The target is a DUF167 domain-containing protein from Sulfurimonas sp., and the sequence used may be just one domain of it. The site spans several strands, a loop and nearby helices, and the binder is a nanobody. Every structure and binding effect described here, however believable, is computed rather than measured.

Target sequence: MKAKNLKHLFYEWQGDILVLNILGTPAAKRDVVGKVKGNQLKVSVKAQPVAGRATDYMVAFLAKEFGIKISDFEVVYGRESIHKQLRIKAPKKLPKEIKYE

Starting nanobody: QVQLVESGGGLVQAGGSLRLSCVVSGSTSSSFGVGWYRQAPGKQRELVAAIAGSGNPFYVDSVKGRFTISKDNAKKTVYLQMNSLKPEDTADYFCNLGDRYSFRKQVWGQGTQVTVSS

Predicted structure:
Amino acid sequence: MKAKNLKHLFYEWQGDILVLNILGTPAAKRDVVGKVKGNQLKVSVKAQPVAGRATDYMVAFLAKEFGIKISDFEVVYGRESIHKQLRIKAPKKLPKEIKYE
Amino acid sequence: QVQLVESGGGLVQAGGSLRLSCVVSGSTSSSFGVGWYRQAPGKQRELVAAIAGSGNPFYVDSVKGRFTISKDNAKKTVYLQMNSLKPEDTADYFCNLGDRYSFRKQVWGQGTQVTVSS
Repeated sequence: MKAKNLKHLFYEWQGDILVLNILGTPAAKRDVVGKVKGNQLKVSVKAQPVAGRATDYMVAFLAKEFGIKISDFEVVYGRESIHKQLRIKAPKKLPKEIKYE
Repeated sequence: QVQLVESGGGLVQAGGSLRLSCVVSGSTSSSFGVGWYRQAPGKQRELVAAIAGSGNPFYVDSVKGRFTISKDNAKKTVYLQMNSLKPEDTADYFCNLGDRYSFRKQVWGQGTQVTVSS
């Protein structure tokens, strides 16, 4: 298993849109973009996992981290799950594990 | 308006198979995905499988190798083929569409019951 393939498995670019696989940890002590686990990027948030509220909070947190608006996000699946896929339009900042095309 | 209607549940013995269908009606973006969730009595609803608009599947570890998600764009239908069923797969199964905006409320249908007897 190569590290390059693991990094490529958790995200892809579709033009200027970042498609990102997330493993969420709600009710965490801190809001943090964590490490890659398999084909998912771990993201922790303080928000409780109630009826999609943790997802709304996570999108707001990630909007700040990516330097964009919450309206630039789409939840492809997993709004009420720790396992999510997001489409992120034209992020201005990226975690170090993600490279621009 | 977008609606999702689940079907294909039933009673099956352990080791058996069922195919669930999720019919999507109304307008959808090709970027939207569909997730199959399940809810056992007294438990929270959990995602078990999903398919992105591109056709790329996702499975939770407990169903990998046993469940297959697929879609038929002409029929606007997403299928969940469930093989090697176990009693712990017993639940109400729901499909749900992704959304373009994180603040929109989720709408759930009535679901379809799967019961796996030992």

Numbering runs sequentially along each chain, without an antibody numbering scheme. Substitutions are always in the binder, and each variant is compared with the parent sequence, the best design so far.

## Variant 1

What happens on changing serine 102 to valine and phenylalanine 103 to tyrosine? In CDR3, Ser102 makes a backbone hydrogen bond with target Arg79, and Phe103 grazes target Asp56.

Result: The predicted effect is positive, and this becomes the parent sequence. Val102 packs against the target's Asp56, Val59 and Ile70, and Tyr103 against Asp56. Valine probably suits this partly hydrophobic patch, though either substitution could contribute.

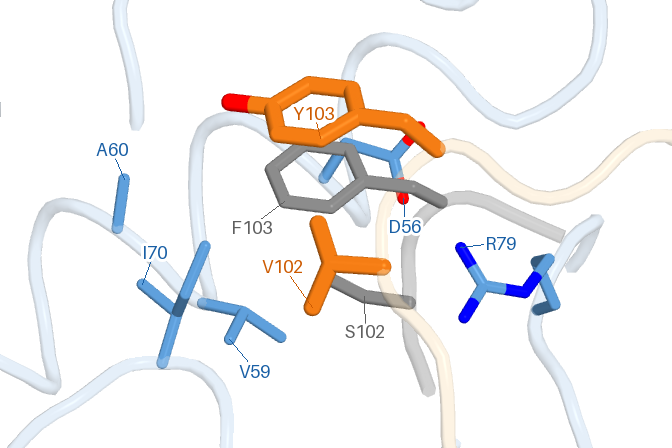
Serine 102 to valine and phenylalanine 103 to tyrosine near target Asp56, Val59 and Ile70, with old side chains gray, new ones orange and target residues blue. These views use one predicted model apiece and draw its polar contacts as dashes; the description keeps to bonds found in a majority of the models.

## Variant 2

How does the binder take serine 31 to arginine, glycine 98 to phenylalanine and tyrosine 103 to leucine? Ser31 in CDR1 hydrogen-bonds to target Glu74 and touches Arg87. Gly98 skims target Val75 and Val76, and Tyr103 contacts Asp56.

Result: The predicted effect is strongly negative, and no reliable pose emerges. A ring at 98 may crowd the target's strand.

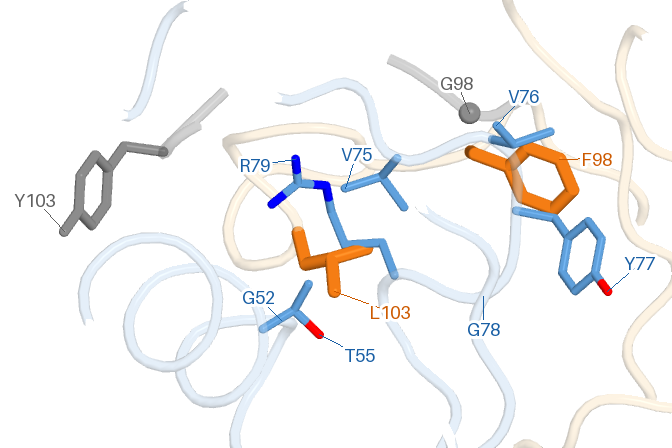
Glycine 98 to phenylalanine and tyrosine 103 to leucine, placed on the parent's pose near target Val75 to Arg79.

## Variant 3

What about glycine 33 to histidine, valine 34 to isoleucine and glycine 98 to alanine? Gly33 in CDR1 shares a backbone hydrogen bond with target Val76, which Val34 and Gly98 only brush.

Result: A strongly negative effect is predicted. His33 hydrogen-bonds to target Glu74 and packs on Val76, Ile34 has no steady contact, and Ala98 adds little. Backbone bonds from binder residues 33 and 99 disappear, suggesting that added bulk disturbs the close fit.

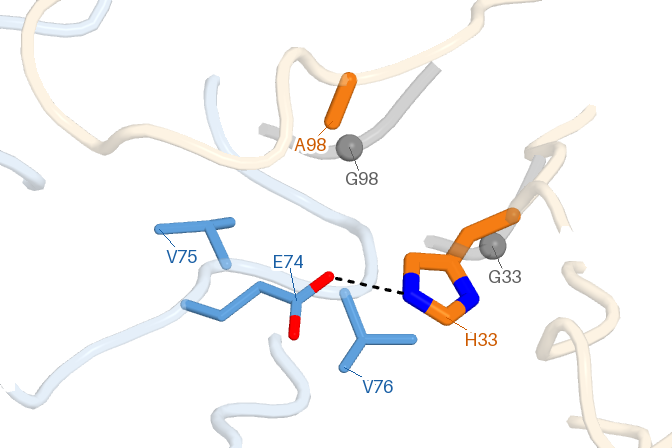
Glycine 33 to histidine and glycine 98 to alanine beside target Glu74, Val75 and Val76.

## Variant 4

What follows from glycine 98 to asparagine, tyrosine 103 to phenylalanine and glutamine 106 to serine? Gly98 lies lightly against the target's strand, Tyr103 meets its Asp56, and Gln106 in CDR3 meets its Arg79 and Glu80.

Result: The predicted effect is neutral, so the parent sequence stays. Asn98 hydrogen-bonds to the target backbone at Gly78 and Arg79, and Phe103 reaches Ile70. Ser106 keeps little contact, and salt bridges to target Arg79 and Glu74 vanish, so gains and losses may cancel.

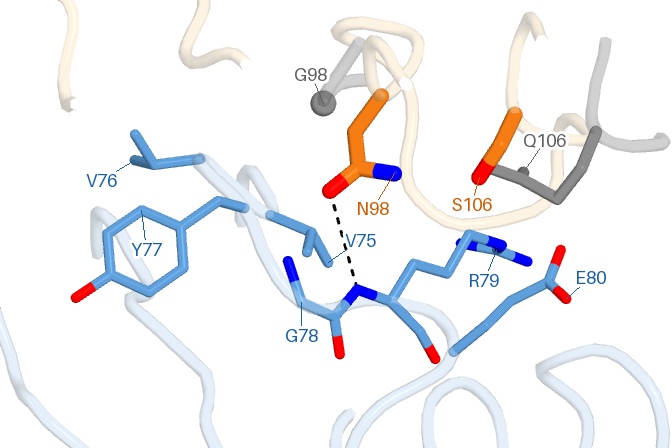
Glycine 98 to asparagine and glutamine 106 to serine along target Val75 to Glu80.

## Variant 5

What if glycine 98 to asparagine and tyrosine 103 to phenylalanine come with serine 31 to isoleucine? Ser31 contacts target Glu74 and Arg87, Gly98 grazes Val75 and Val76, and Tyr103 touches Asp56.

Result: Here the predicted effect is positive, and all three are carried forward. Asn98 packs on target Val75 and hydrogen-bonds to the Val76 backbone, Phe103 meets Ile70, and Ile31 has no steady partner. Backbone bonds from binder residues 33 and 99 are lost, so contacts explain the gain poorly. The difference from variant 4 lies in adding Ile31, keeping Gln106, or both.

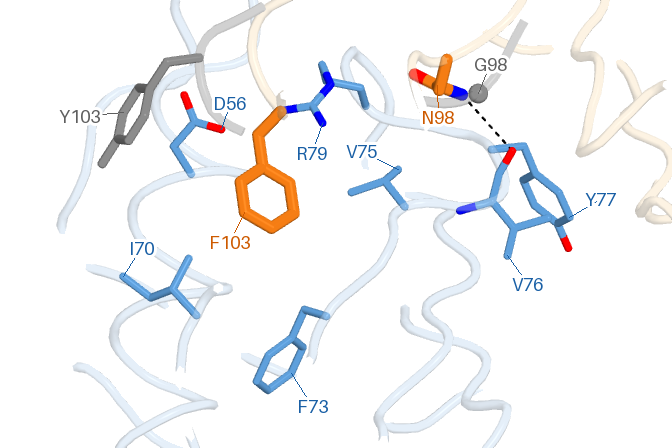
Tyrosine 103 to phenylalanine and glycine 98 to asparagine near target Ile70, Val75 and Val76, with the old binder placed on the new pose.

## Variant 6

How do alanine 50 to tyrosine, asparagine 98 to tryptophan and phenylalanine 103 to leucine fare? Ala50 in CDR2 rests on target Tyr77, Asn98 on Val75 and Val76, and Phe103 on Ile70.

Result: The predicted effect is strongly negative, with no dependable model of the complex. Large rings at 50 and 98 may not fit where small residues already reach the target.

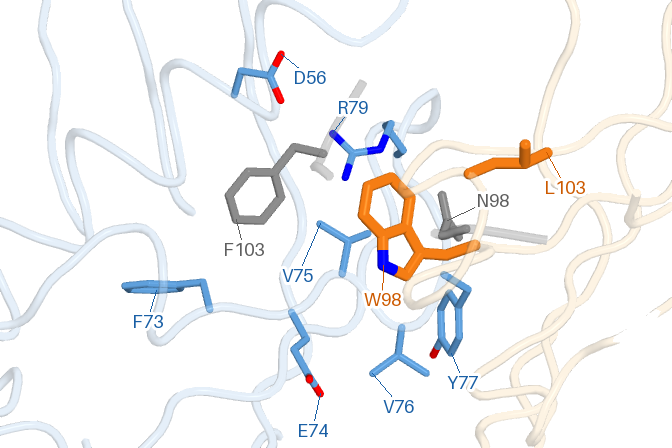
Asparagine 98 to tryptophan and phenylalanine 103 to leucine, overlaid on the parent's pose near target Asp56 and Phe73 to Tyr77.

## Variant 7

What comes of glycine 33 to alanine, alanine 52 to proline and phenylalanine 58 to tyrosine? Gly33 and CDR2's Ala52 graze target Val76, while Phe58, also in CDR2, packs against target Tyr77 and His83.

Result: The predicted effect is negative. Ala33 packs on target Val76, Pro52 remains marginal, and Tyr58 adds a hydrogen bond to His83. These gains do not explain the decline, but alanine or proline may constrain the binder's backbone unfavorably.

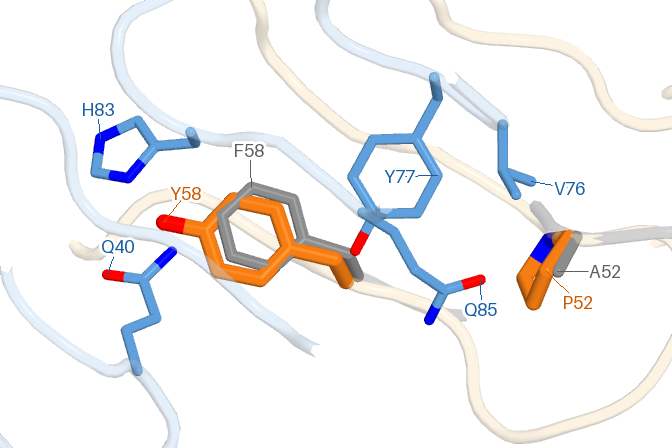
Phenylalanine 58 to tyrosine and alanine 52 to proline near target Val76, Tyr77, His83 and Gln85.

## Variant 8

What happens with alanine 50 to tryptophan, asparagine 98 to leucine and valine 102 to asparagine? Ala50 touches target Tyr77, Asn98 bonds to the Val76 backbone, and Val102 in this parent only brushes Arg79.

Result: The effect is predicted to be strongly negative, and the binder's placement is uncertain. Leucine cannot make asparagine's side-chain hydrogen bond, and tryptophan may be too large at 50.

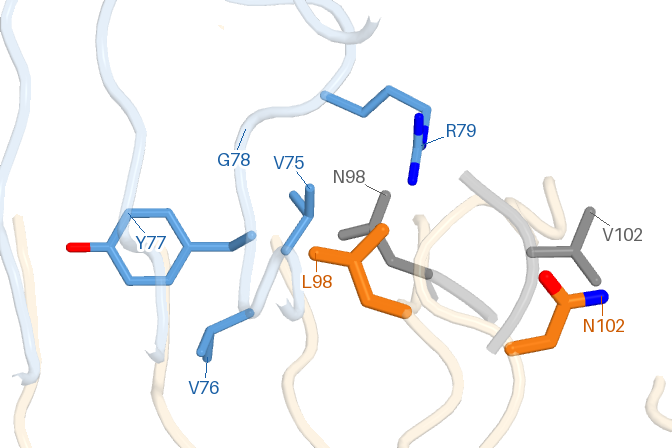
Asparagine 98 to leucine and valine 102 to asparagine, set on the parent's pose beside target Val75 to Arg79.

## Variant 9

What about asparagine 56 to tyrosine with asparagine 98 to isoleucine? The binder's Asn56 in CDR2 scarcely touches target Glu12, while Asn98 engages target Val75 and Val76.

Result: The pair has a strongly negative predicted effect and gives no trustworthy pose. Since binder position 56 is peripheral, the likelier cause is a branched, nonpolar residue at 98 facing the target's backbone.

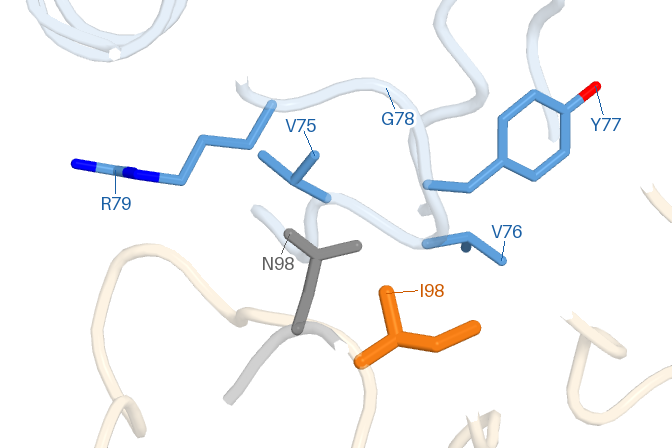
Asparagine 98 to isoleucine beside target Val75 to Arg79.

## Variant 10

How do phenylalanine 103 to aspartate and glutamine 106 to lysine affect the binder? Phe103 packs on target Ile70, and Gln106 lies against Arg79 and hydrogen-bonds to Glu80.

Result: Strongly negative is the predicted effect, with no settled pose. Like charges may repel, as Asp103 would lie near target Asp56 and Lys106 near target Arg79.

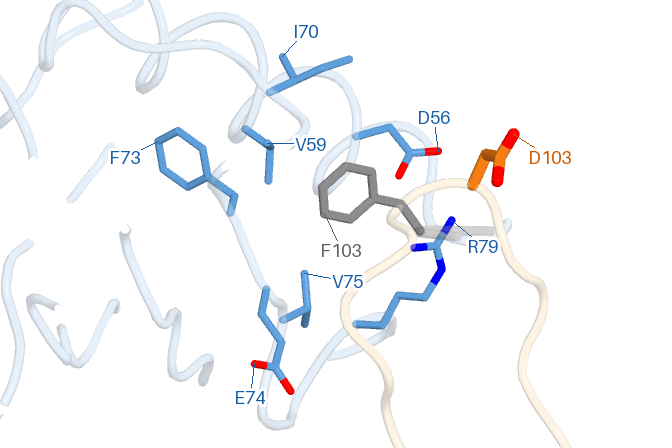
Phenylalanine 103 to aspartate near target Asp56, Val59, Ile70 and Phe73.

## Variant 11

What follows from phenylalanine 32 to valine, glycine 33 to serine and valine 102 to methionine? Phe32 in CDR1 covers target Glu74, Val76 and Arg87, while Gly33 grazes Val76 and Val102 grazes Arg79.

Result: A negative effect is predicted. Ser33 packs on target Val76, but neither Val32 nor Met102 holds a steady contact. Losing the broad aromatic face at 32 is a likely cost.

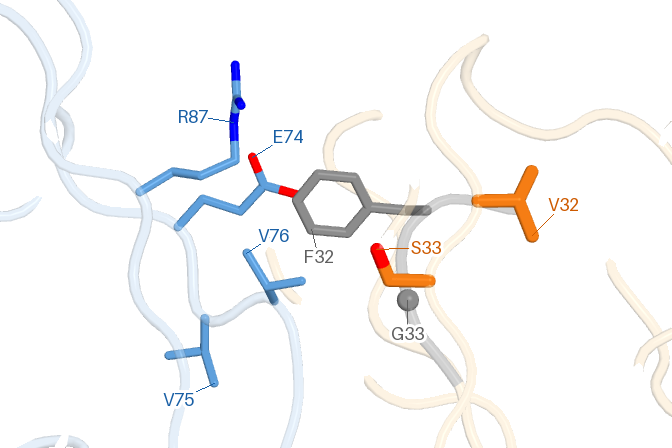
Phenylalanine 32 to valine and glycine 33 to serine near target Glu74, Val76 and Arg87.

## Variant 12

What comes of asparagine 98 to glutamate, arginine 104 to glycine and glutamine 106 to aspartate? Asn98 contacts target Val75 and Val76, Arg104 in CDR3 brushes Asp56 and Arg79, and Gln106 meets Arg79 and Glu80.

Result: The predicted effect is strongly negative despite new contacts. Glu98 packs along the target's strand and hydrogen-bonds to the Gly78 and Arg79 backbone. Asp106 forms a salt bridge with target Arg79 but sits near Glu80. Burying glutamate may be costly, or Gly104 may loosen CDR3.

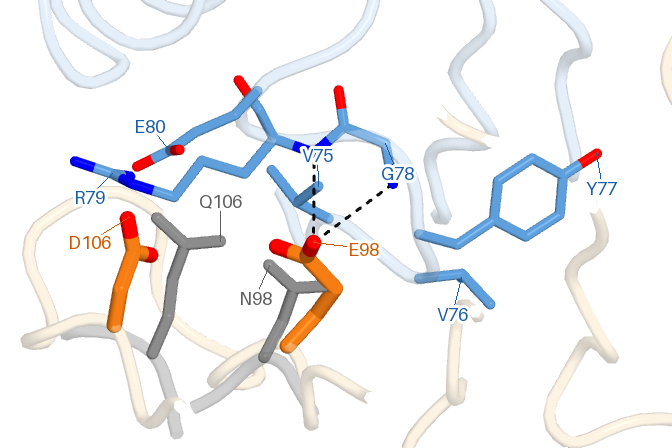
Asparagine 98 to glutamate and glutamine 106 to aspartate along target Val75 to Glu80.

## Variant 13

How do glycine 33 to aspartate, phenylalanine 58 to tyrosine and phenylalanine 103 to tyrosine fare? Gly33 skims target Val76, Phe58 contacts Tyr77 and His83, and Phe103 contacts Ile70.

Result: The prediction is a strongly negative effect, without a credible pose. Tyr103 was tolerated earlier, so suspicion falls more on Asp33, which would put a charge beside target Val76 and near Glu74.

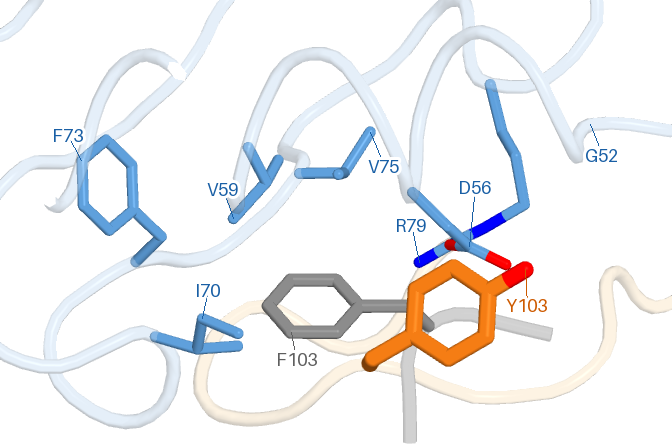
Phenylalanine 103 to tyrosine, laid onto the parent's pose near target Asp56, Val59, Ile70 and Phe73.

## Variant 14

What happens with alanine 52 to threonine, asparagine 98 to serine and glutamine 106 to aspartate? Ala52 grazes target Val76 and Gln85, Asn98 bonds to the Val76 backbone, and Gln106 touches Arg79 and Glu80.

Result: The predicted effect is positive, making this the new parent sequence. Thr52 packs on target Val76 and Tyr77, Ser98 fits lightly along the strand, and Asp106 forms a salt bridge with Arg79 despite nearby Glu80. The binder's Gly33 regains its backbone bond to target Val76, though Phe103 leaves Ile70. A smaller residue at 98 may allow a closer approach, but the three effects cannot be separated.

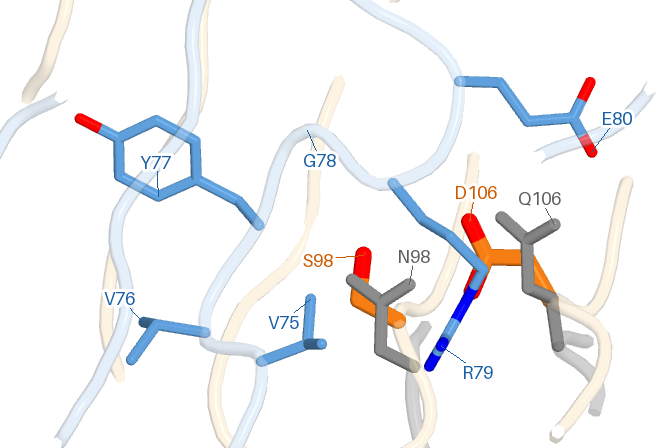
Asparagine 98 to serine and glutamine 106 to aspartate beside target Val75 to Glu80.

## Variant 15

What about phenylalanine 32 to leucine and glycine 33 to isoleucine? Phe32 lies across target Glu74, Val76 and Arg87, and Gly33 pairs with the Val76 backbone.

Result: Together they have a strongly negative predicted effect, leaving the pose unresolved. Isoleucine probably holds the backbones apart, and leucine lacks the ring's flat packing surface.

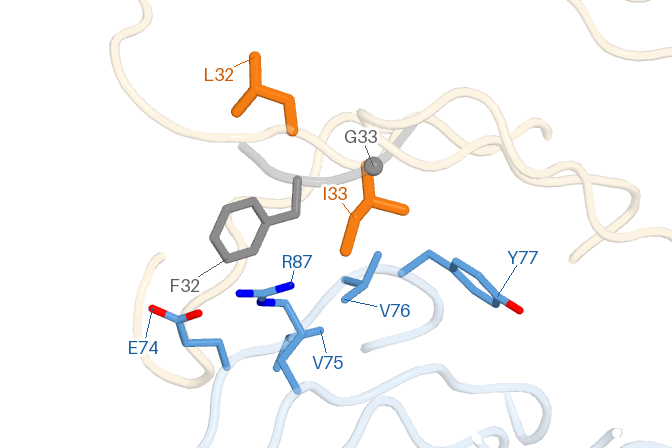
Phenylalanine 32 to leucine and glycine 33 to isoleucine, placed on the parent's pose near target Glu74, Val76 and Arg87.

## Variant 16

What follows from aspartate 99 to glycine, valine 102 to serine and aspartate 106 to glutamate? Asp99 makes a backbone hydrogen bond with target Arg79, and Asp106 pairs with its charge. Val102 now packs against target Asp56, Val59, Ile70 and Phe73.

Result: The predicted effect is strongly negative. Glu106 keeps the salt bridge, but Gly99 only grazes target Val75 and Ser102 has no steady contact. Binder Phe32 also loses packing. Emptying the hydrophobic patch and loosening CDR3 are plausible causes.

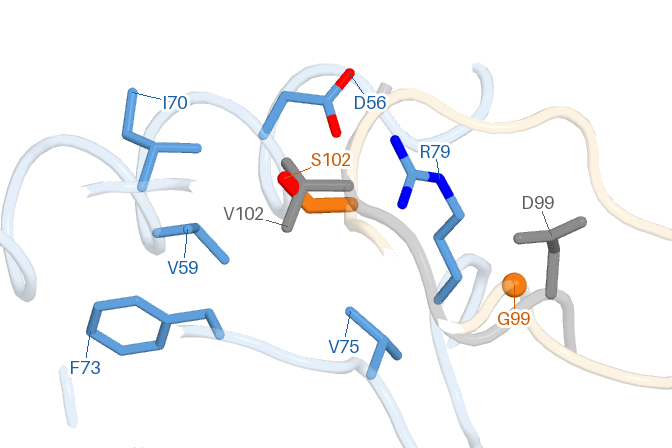
Valine 102 to serine and aspartate 99 to glycine near target Val59, Ile70, Phe73 and Arg79.

## Variant 17

How does the binder take phenylalanine 32 to arginine, phenylalanine 58 to tryptophan and aspartate 106 to phenylalanine? Phe32 contacts target Glu74, Val76 and Arg87, Phe58 contacts Tyr77 and His83, and Asp106 pairs with Arg79.

Result: A strongly negative effect is predicted, with no convincing pose. Arg32 may repel target Arg87, Trp58 may be oversized, and Phe106 cannot form a salt bridge.

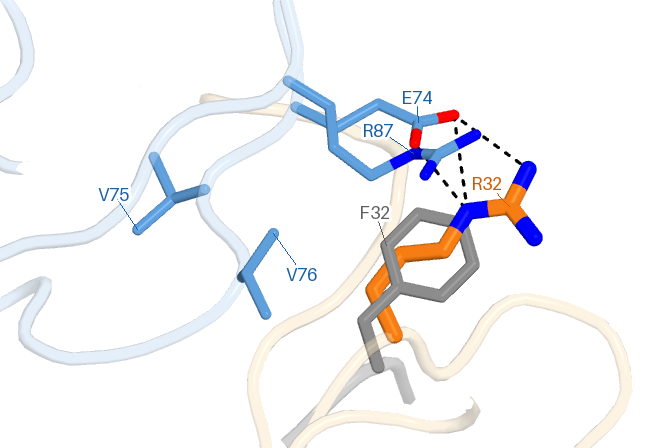
Phenylalanine 32 to arginine near target Glu74, Val76 and Arg87.

## Variant 18

What comes of phenylalanine 32 to glutamate, arginine 100 to tryptophan and aspartate 106 to valine? Phe32 and CDR3's Arg100 both touch target Glu74, Arg100 through a salt bridge. Arg100 also pairs with the target's Val75 backbone, and Asp106 with its Arg79.

Result: The predicted effect is strongly negative, and no pose can be relied on. Removing both salt bridges while putting an acid beside target Glu74 probably spoils the charge match.

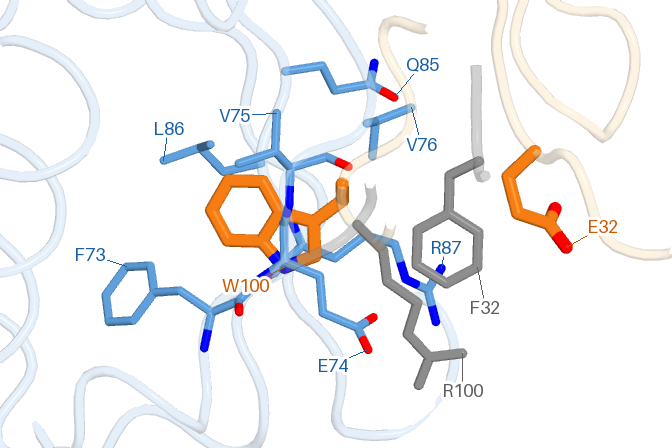
Arginine 100 to tryptophan and phenylalanine 32 to glutamate, overlaid on the parent's pose near target Glu74, Val75 and Arg87.

## Variant 19

What happens with serine 98 to valine and phenylalanine 103 to tryptophan? Ser98 lightly touches target Val75 to Arg79, while Phe103 packs on target Asp56 and makes a backbone hydrogen bond with it.

Result: The effect is predicted to be strongly negative, with the binder's position in doubt. Valine may be too bulky and nonpolar at 98, or tryptophan too large at 103.

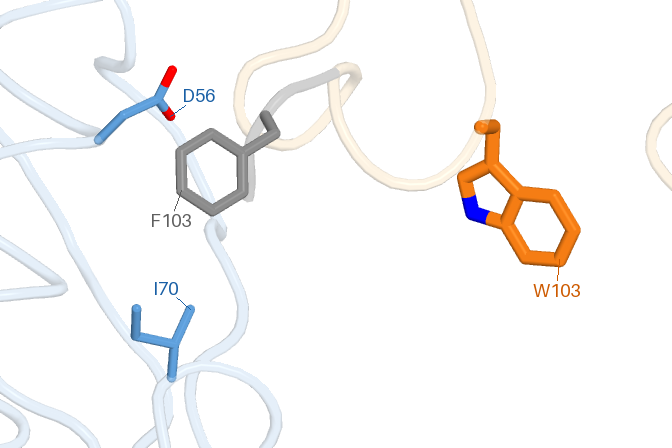
Phenylalanine 103 to tryptophan, set on the parent's pose near target Asp56 and Ile70.

## What the target wants

The best design overall is variant 14, with a confidently modelled interface and a large predicted improvement over the start. It carries Ile31, Thr52, Ser98, Val102 and Asp106, with position 103 back to phenylalanine.

Final nanobody: QVQLVESGGGLVQAGGSLRLSCVVSGSTSSIFGVGWYRQAPGKQRELVAAITGSGNPFYVDSVKGRFTISKDNAKKTVYLQMNSLKPEDTADYFCNLSDRYVFRKDVWGQGTQVTVSS

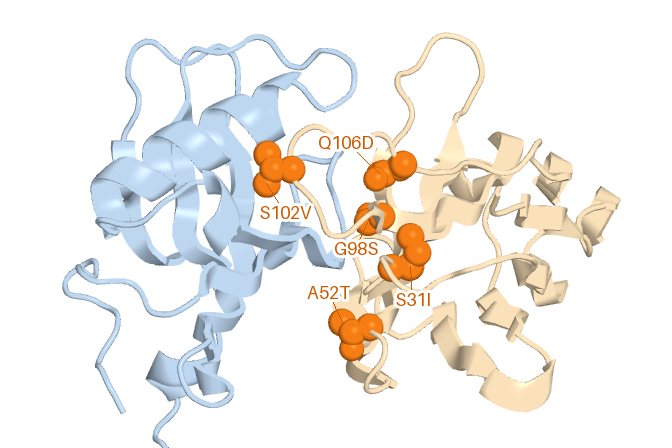
The final complex, with the target pale blue, the binder pale orange and side chains that differ from the start as orange spheres.

Every variant combines substitutions, so preferences at single positions are inferences. The predictions favor a close fit along the target's Glu74 to Tyr77 strand, with glycine at binder position 33 and a small polar residue, serine or asparagine, at 98. Around that strand they favor Phe32 over target Val76 and Arg87, and Ala50, Thr52 and Phe58 against target Tyr77. The framework's Tyr37, Leu47, Val60 and Trp108 add packing but were never varied.

In CDR3, the predictions favor valine at 102 for the target's Val59, Ile70 and Phe73 patch, and phenylalanine or tyrosine at 103 near target Asp56. They also favor matched charges, with binder Arg100 facing target Glu74 and binder Asp106 facing target Arg79, a residue further held by backbone hydrogen bonds.

They disfavor any side chain tried at 33, bulky, nonpolar or charged residues at 98, large rings at 50, and loss of the ring at 32. Extra contacts alone do not ensure a better prediction.